Nanobody variants against an archaeal RelE/ParE family toxin

The target was an archaeal type II toxin-antitoxin system toxin of the RelE/ParE family: MYEIIFSRKAAKFISGLPKKYREKIKNILENLRENPYAYPYKKIKGEVNVYRIRIGRYRLLYEVDKKNGRIIVLKIDKRERVYE

The starting nanobody, numbered sequentially like the target, was: QVQLVESGGGLVQAGGSLRLSCAASGFTISGFNPRWYRQAPGKEREWVAAIDRLFGTTYYADSVKGRFTISRDNAKNTVYLQMNSLKPEDTAVYYCNVIRAGEGRGVDDYWGQGTQVTVSA

All structures and binding effects here are computed predictions that experiments would still have to confirm.

1. With D52E+L54S in CDR2, the modelled interface deteriorated. Glutamate kept the aspartate's contact with target F6, but serine reached only F6, whereas leucine had also covered A11 and I14 on the adjoining helix. Losing that hydrophobic cover was the likelier cause, although the mutations were not separated.

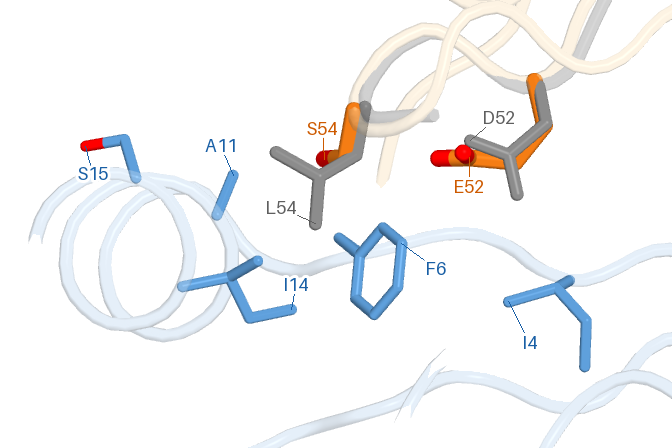
D52E+L54S near target F6, A11 and I14, with old side chains in gray, new ones in orange and target residues in blue. In every panel, a dashed line is a polar contact in that particular model; some don't hold up in repeat predictions, and the text doesn't count them.

2. E103D in CDR3 left the modelled interface about as good as before. The glutamate had no steady partner, and the aspartate formed a salt bridge with target R8. An exposed ion pair may gain little over solvation by water, and the starting design was retained.

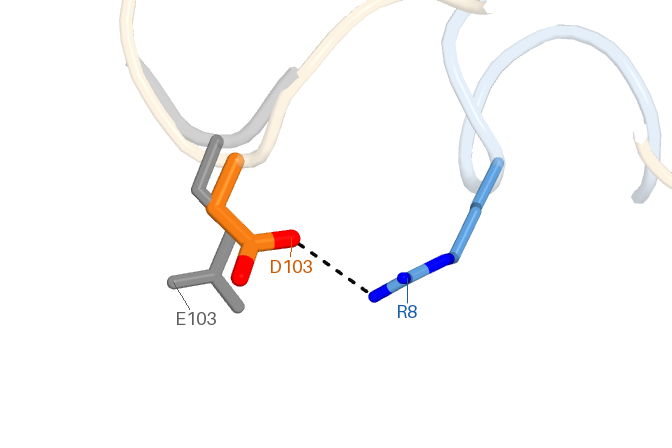
E103D beside target R8.

3. N33L+D52Y was predicted to destabilize the complex severely, leaving no reliable binding pose. In CDR1, N33 had hydrogen-bonded to target E3 and the backbone of I4, which a leucine side chain cannot do. Tyrosine also added bulk where D52 had met target F6, so either mutation could have been responsible.

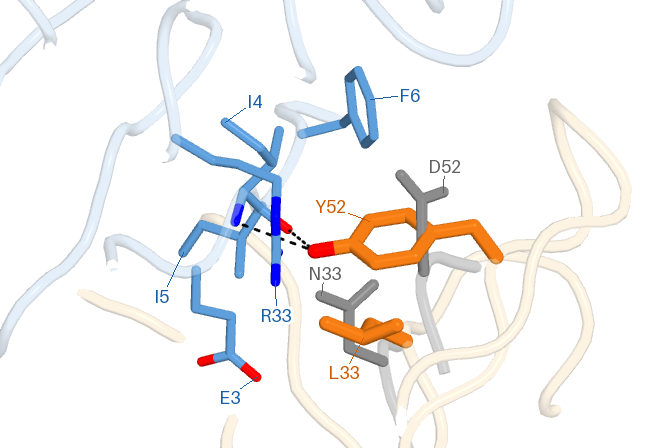
N33L+D52Y by target E3, I4 and F6.

4. The modelled interface deteriorated sharply with F55M+G106P, and the nanobody could not be placed with confidence. The CDR2 ring of F55 had lain against target F6, I14, R22 and K26, a surface that flexible methionine might fill poorly. G106 had no stable contact, but proline could have distorted CDR3.

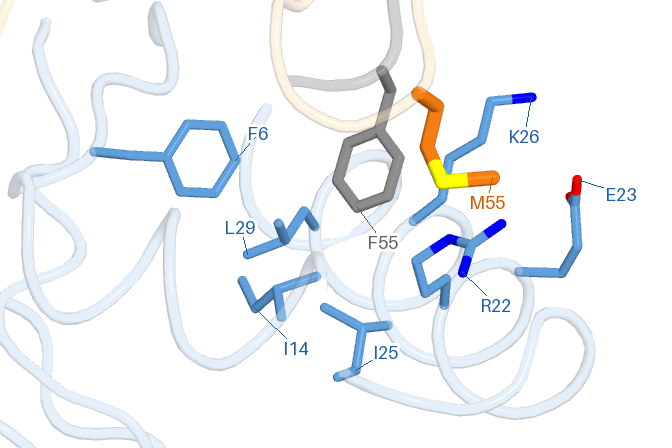
F55M among target F6, I14, R22 and K26.

5. R53L+R100N was predicted to destabilize the complex. In CDR2, leucine settled against target F6, which R53 had only grazed. In CDR3, asparagine removed a positive charge near target R8 but made little contact itself. Meanwhile binder D52 lost target F6 and binder F55 lost target I14, suggesting that disturbed CDR2 packing outweighed any gain.

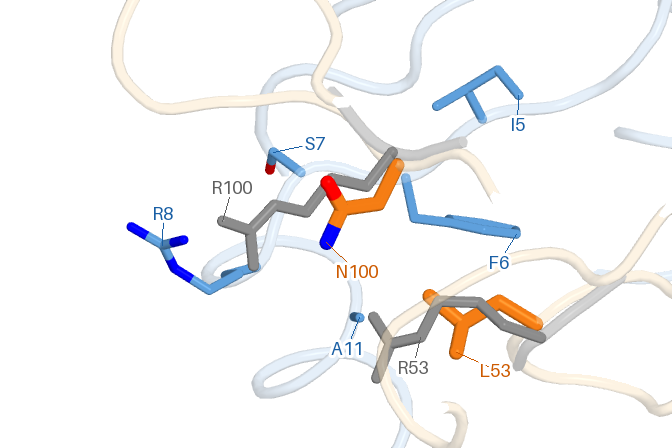
R53L+R100N near target F6, R8 and A11.

6. F55I alone caused a large deterioration of the modelled interface, with no dependable pose. Isoleucine is hydrophobic too, but shorter and branched near the backbone. It probably could not replace the flat ring between target F6 and I14 and the aliphatic stems of R22 and K26.

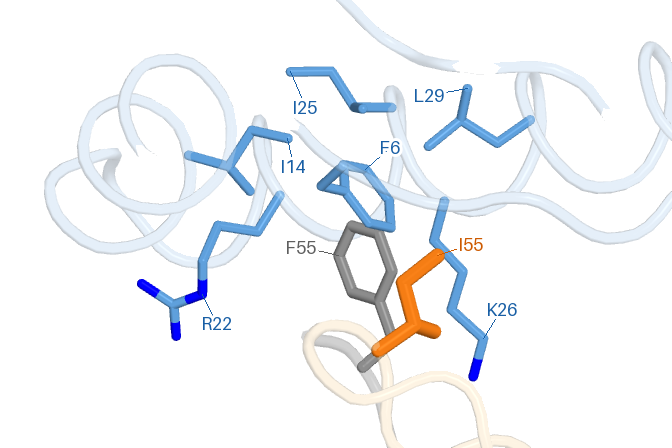
F55I among target F6, I14, R22 and K26.

7. A50V in CDR2 made the modelled interface deteriorate. Like alanine, valine only brushed target E3, but binder R35 no longer packed against E3 and binder D52 lost its contact with target F6. The extra bulk may have displaced these neighbours.

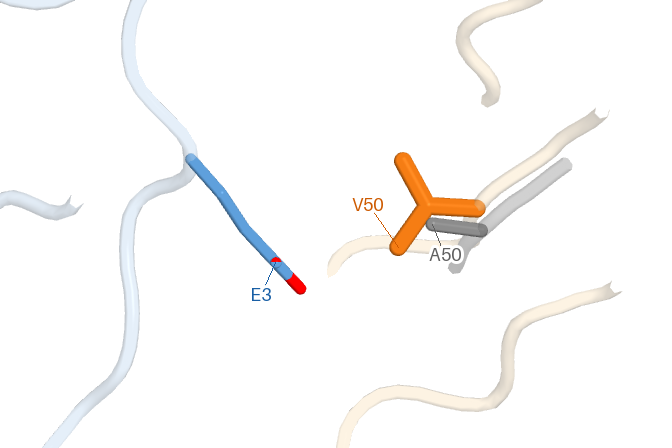
A50V beside target E3.

8. L54N was predicted to destabilize the complex strongly. Asparagine still touched target F6 and A11 and added a hydrogen bond to the A11 backbone, but gave up the leucine's contact with I14. That bond apparently could not pay for putting a polar amide on a hydrophobic patch.

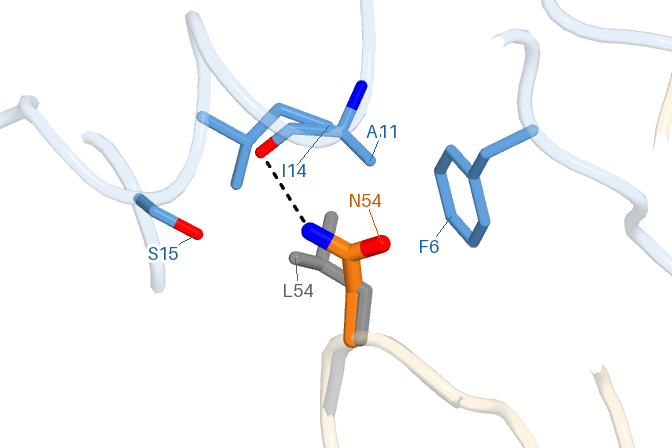
L54N against target F6, A11 and I14.

9. With G31D in CDR1, the modelled interface improved. Neither glycine nor aspartate contacted the target consistently, so the contacts did not explain the gain. A more restrained loop or long-range attraction to this basic target might have contributed. This variant became the best design so far, and D31 was carried forward.

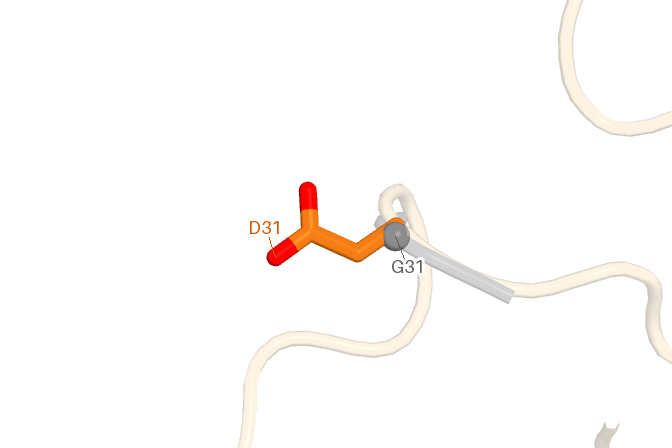
G31D, with no target residue close enough to be drawn.

10. N33F+Y59D was predicted to destabilize the complex greatly, and no trustworthy pose emerged. Phenylalanine could not supply the hydrogen bonds from N33 to target E3 and the I4 backbone. In CDR2, Y59 had hydrogen-bonded to target E30 and rested on E30 and R33; aspartate removed the ring and risked repelling E30. Both mutations were plausible culprits.

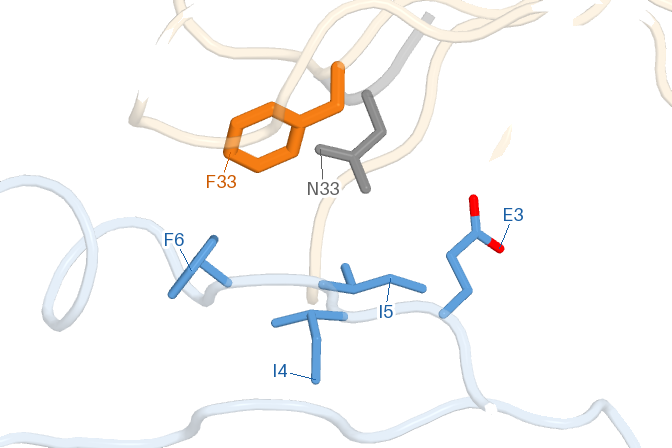
N33F by target E3, I4, I5 and F6.

11. R35Y+I99V produced a severe deterioration of the modelled interface. In CDR3, valine kept the isoleucine's contacts with target I5 and R70. In CDR1, tyrosine still lay against target E3 but lacked the arginine's salt bridge, and binder N33 lost its hydrogen bond to E3 as well. Neither removing the positive charge near target R70 nor a new salt bridge from binder D109 to R70 compensated, which pointed to E3 as an important polar anchor.

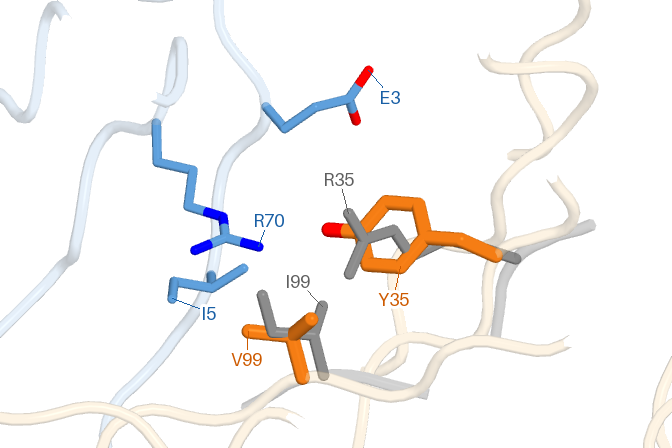
R35Y+I99V near target E3, I5 and R70.

12. A101V+R105V in CDR3 was predicted to destabilize the complex. V101 extended the alanine's contact with target S7 to I5 and F6, though binder I99 lost its hold on I5. V105 found no steady partner, whereas arginine had formed salt bridges with target E47 and E63 and a hydrogen bond to the V48 backbone. Abandoning that acidic patch was probably the main cost.

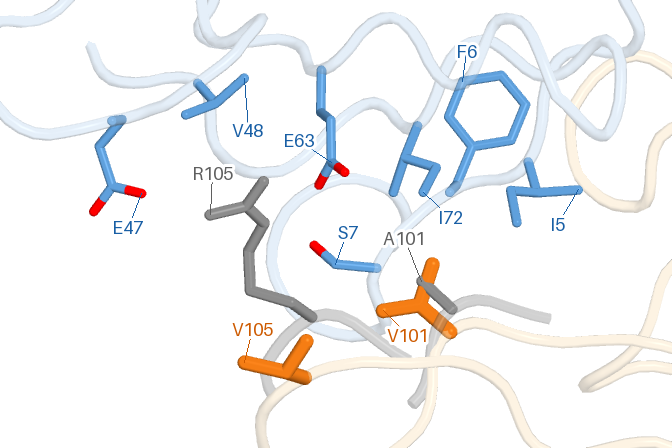
A101V+R105V with target I5, F6, S7, E47, V48 and E63.

13. G102T in CDR3 had no appreciable predicted effect on stability. Neither residue engaged the target steadily, although binder R105 gained a contact with target L74. The position seemed tolerant of threonine, but the mutation was not kept.

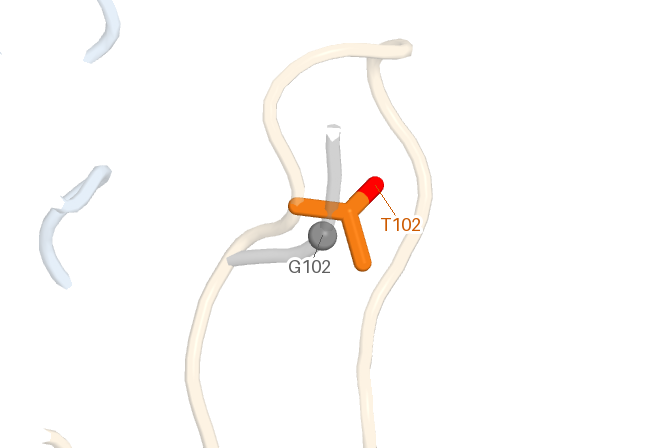
G102T, with no target residue within drawing range.

14. L54V+R100G was predicted to stabilize the complex. Valine preserved the leucine's packing on target F6, A11 and I14, while glycine, like R100, hardly met target I5. Binder F55 now reached target I25, binder R105 reached target L74, and binder R35 no longer sat close to the like-charged target R70. In exchange, binder A101 lost target S7, and R105 lost its hydrogen bond to the target V48 backbone. The smaller residues may have let the loops settle better, though neither could be credited alone. Both were carried forward with D31 in the new best design so far.

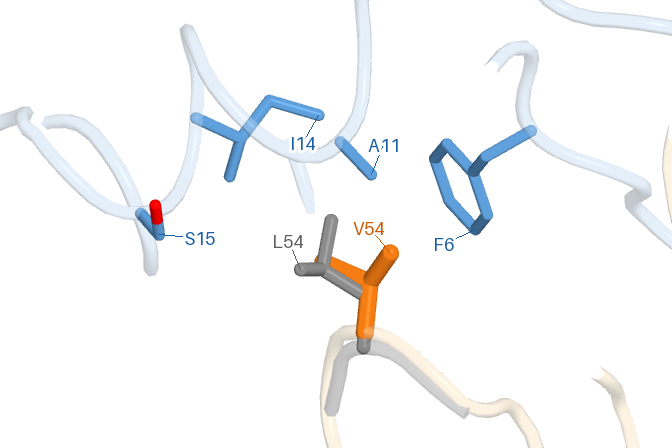
L54V against target F6, A11 and I14.

15. The modelled interface deteriorated drastically with D31E+D52F, leaving the pose unresolved. In the best design so far, D31 now formed a salt bridge with target R8, and D52 only skimmed target I4 and F6. Glutamate kept the charge but changed its reach. The aromatic ring at 52 was more suspect, recalling the earlier tyrosine, though neither ring was tested alone.

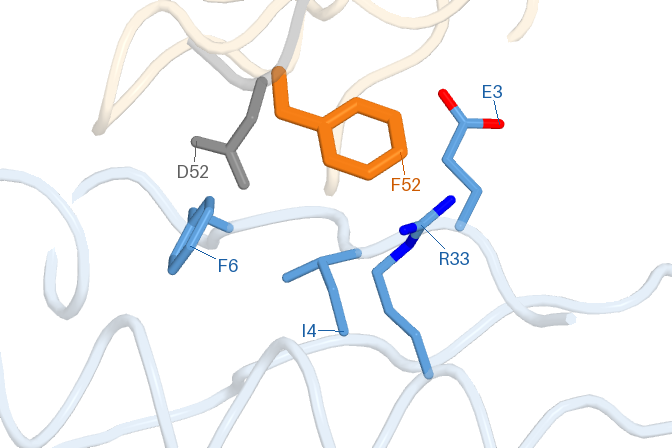
D52F near target E3, I4, F6 and R33.

16. F55V was predicted to destabilize the complex heavily, again without a credible pose. Valine was presumably too small to span target F6, I14, R22, I25 and K26 as the ring had. Together with the methionine and isoleucine variants, this suggested that hydrophobicity alone was insufficient here.

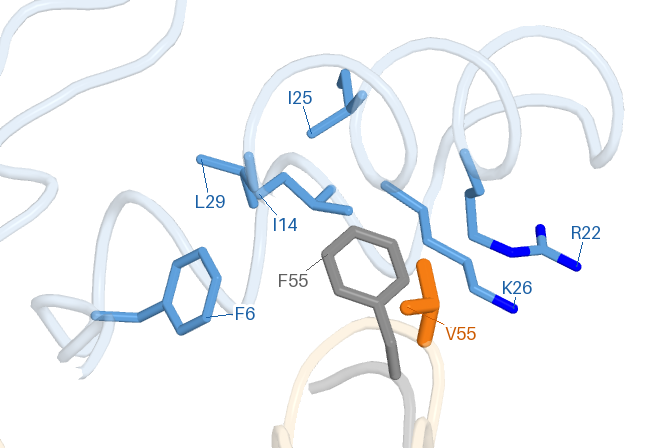
F55V among target F6, I14, R22, I25 and K26.

17. E103D, now on the background containing D31, V54 and G100, left the modelled interface essentially unchanged. The glutamate had no lasting contact, and aspartate merely brushed target R8 and K9. As before, the choice of acid seemed to matter little, and E103 stayed.

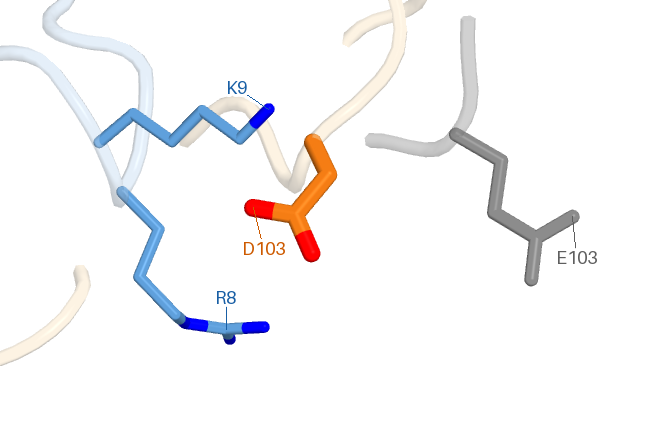
E103D near target R8 and K9, with the old binder laid onto the new pose.

The best design overall was variant 14, carrying G31D+L54V+R100G. Its interface was confidently modelled and predicted to be far better than the starting one: QVQLVESGGGLVQAGGSLRLSCAASGFTISDFNPRWYRQAPGKEREWVAAIDRVFGTTYYADSVKGRFTISRDNAKNTVYLQMNSLKPEDTAVYYCNVIGAGEGRGVDDYWGQGTQVTVSA

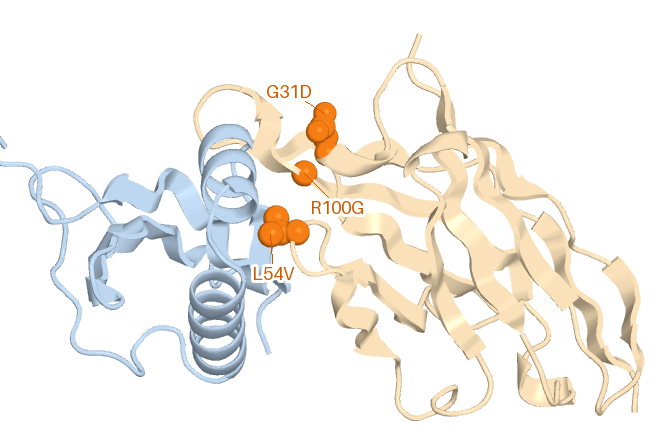
The final complex, with the target in pale blue, the binder in pale orange and side chains that differ from the start as orange spheres.

The predictions favored a binder that covered the hydrophobic patch around target F6, A11, I14 and I25, with an aliphatic residue at binder position 54 and phenylalanine at 55. Along the target's first strand, they favored N33 hydrogen-bonding to target E3 and the I4 backbone, R35 pairing with E3, and I99 lying on target I5 and R70. Around these, binder Y59 met target E30 and R33, R105 supplied a positive charge for target E47 and E63, and D31 supplied a negative one for target R8, which also hydrogen-bonded to the backbone of binder A101. Several of these preferences rested on paired mutations, as did that for glycine at 100.

The predictions argued against polar residues at binder position 54, aliphatic replacements at 55 and extra bulk at 50, and less certainly against aromatic rings at 52 or removing the polar groups at 33, 35, 59 and 105. The changes tried at 102 and 103 offered little, and an added hydrogen bond or salt bridge did not by itself ensure a better modelled interface.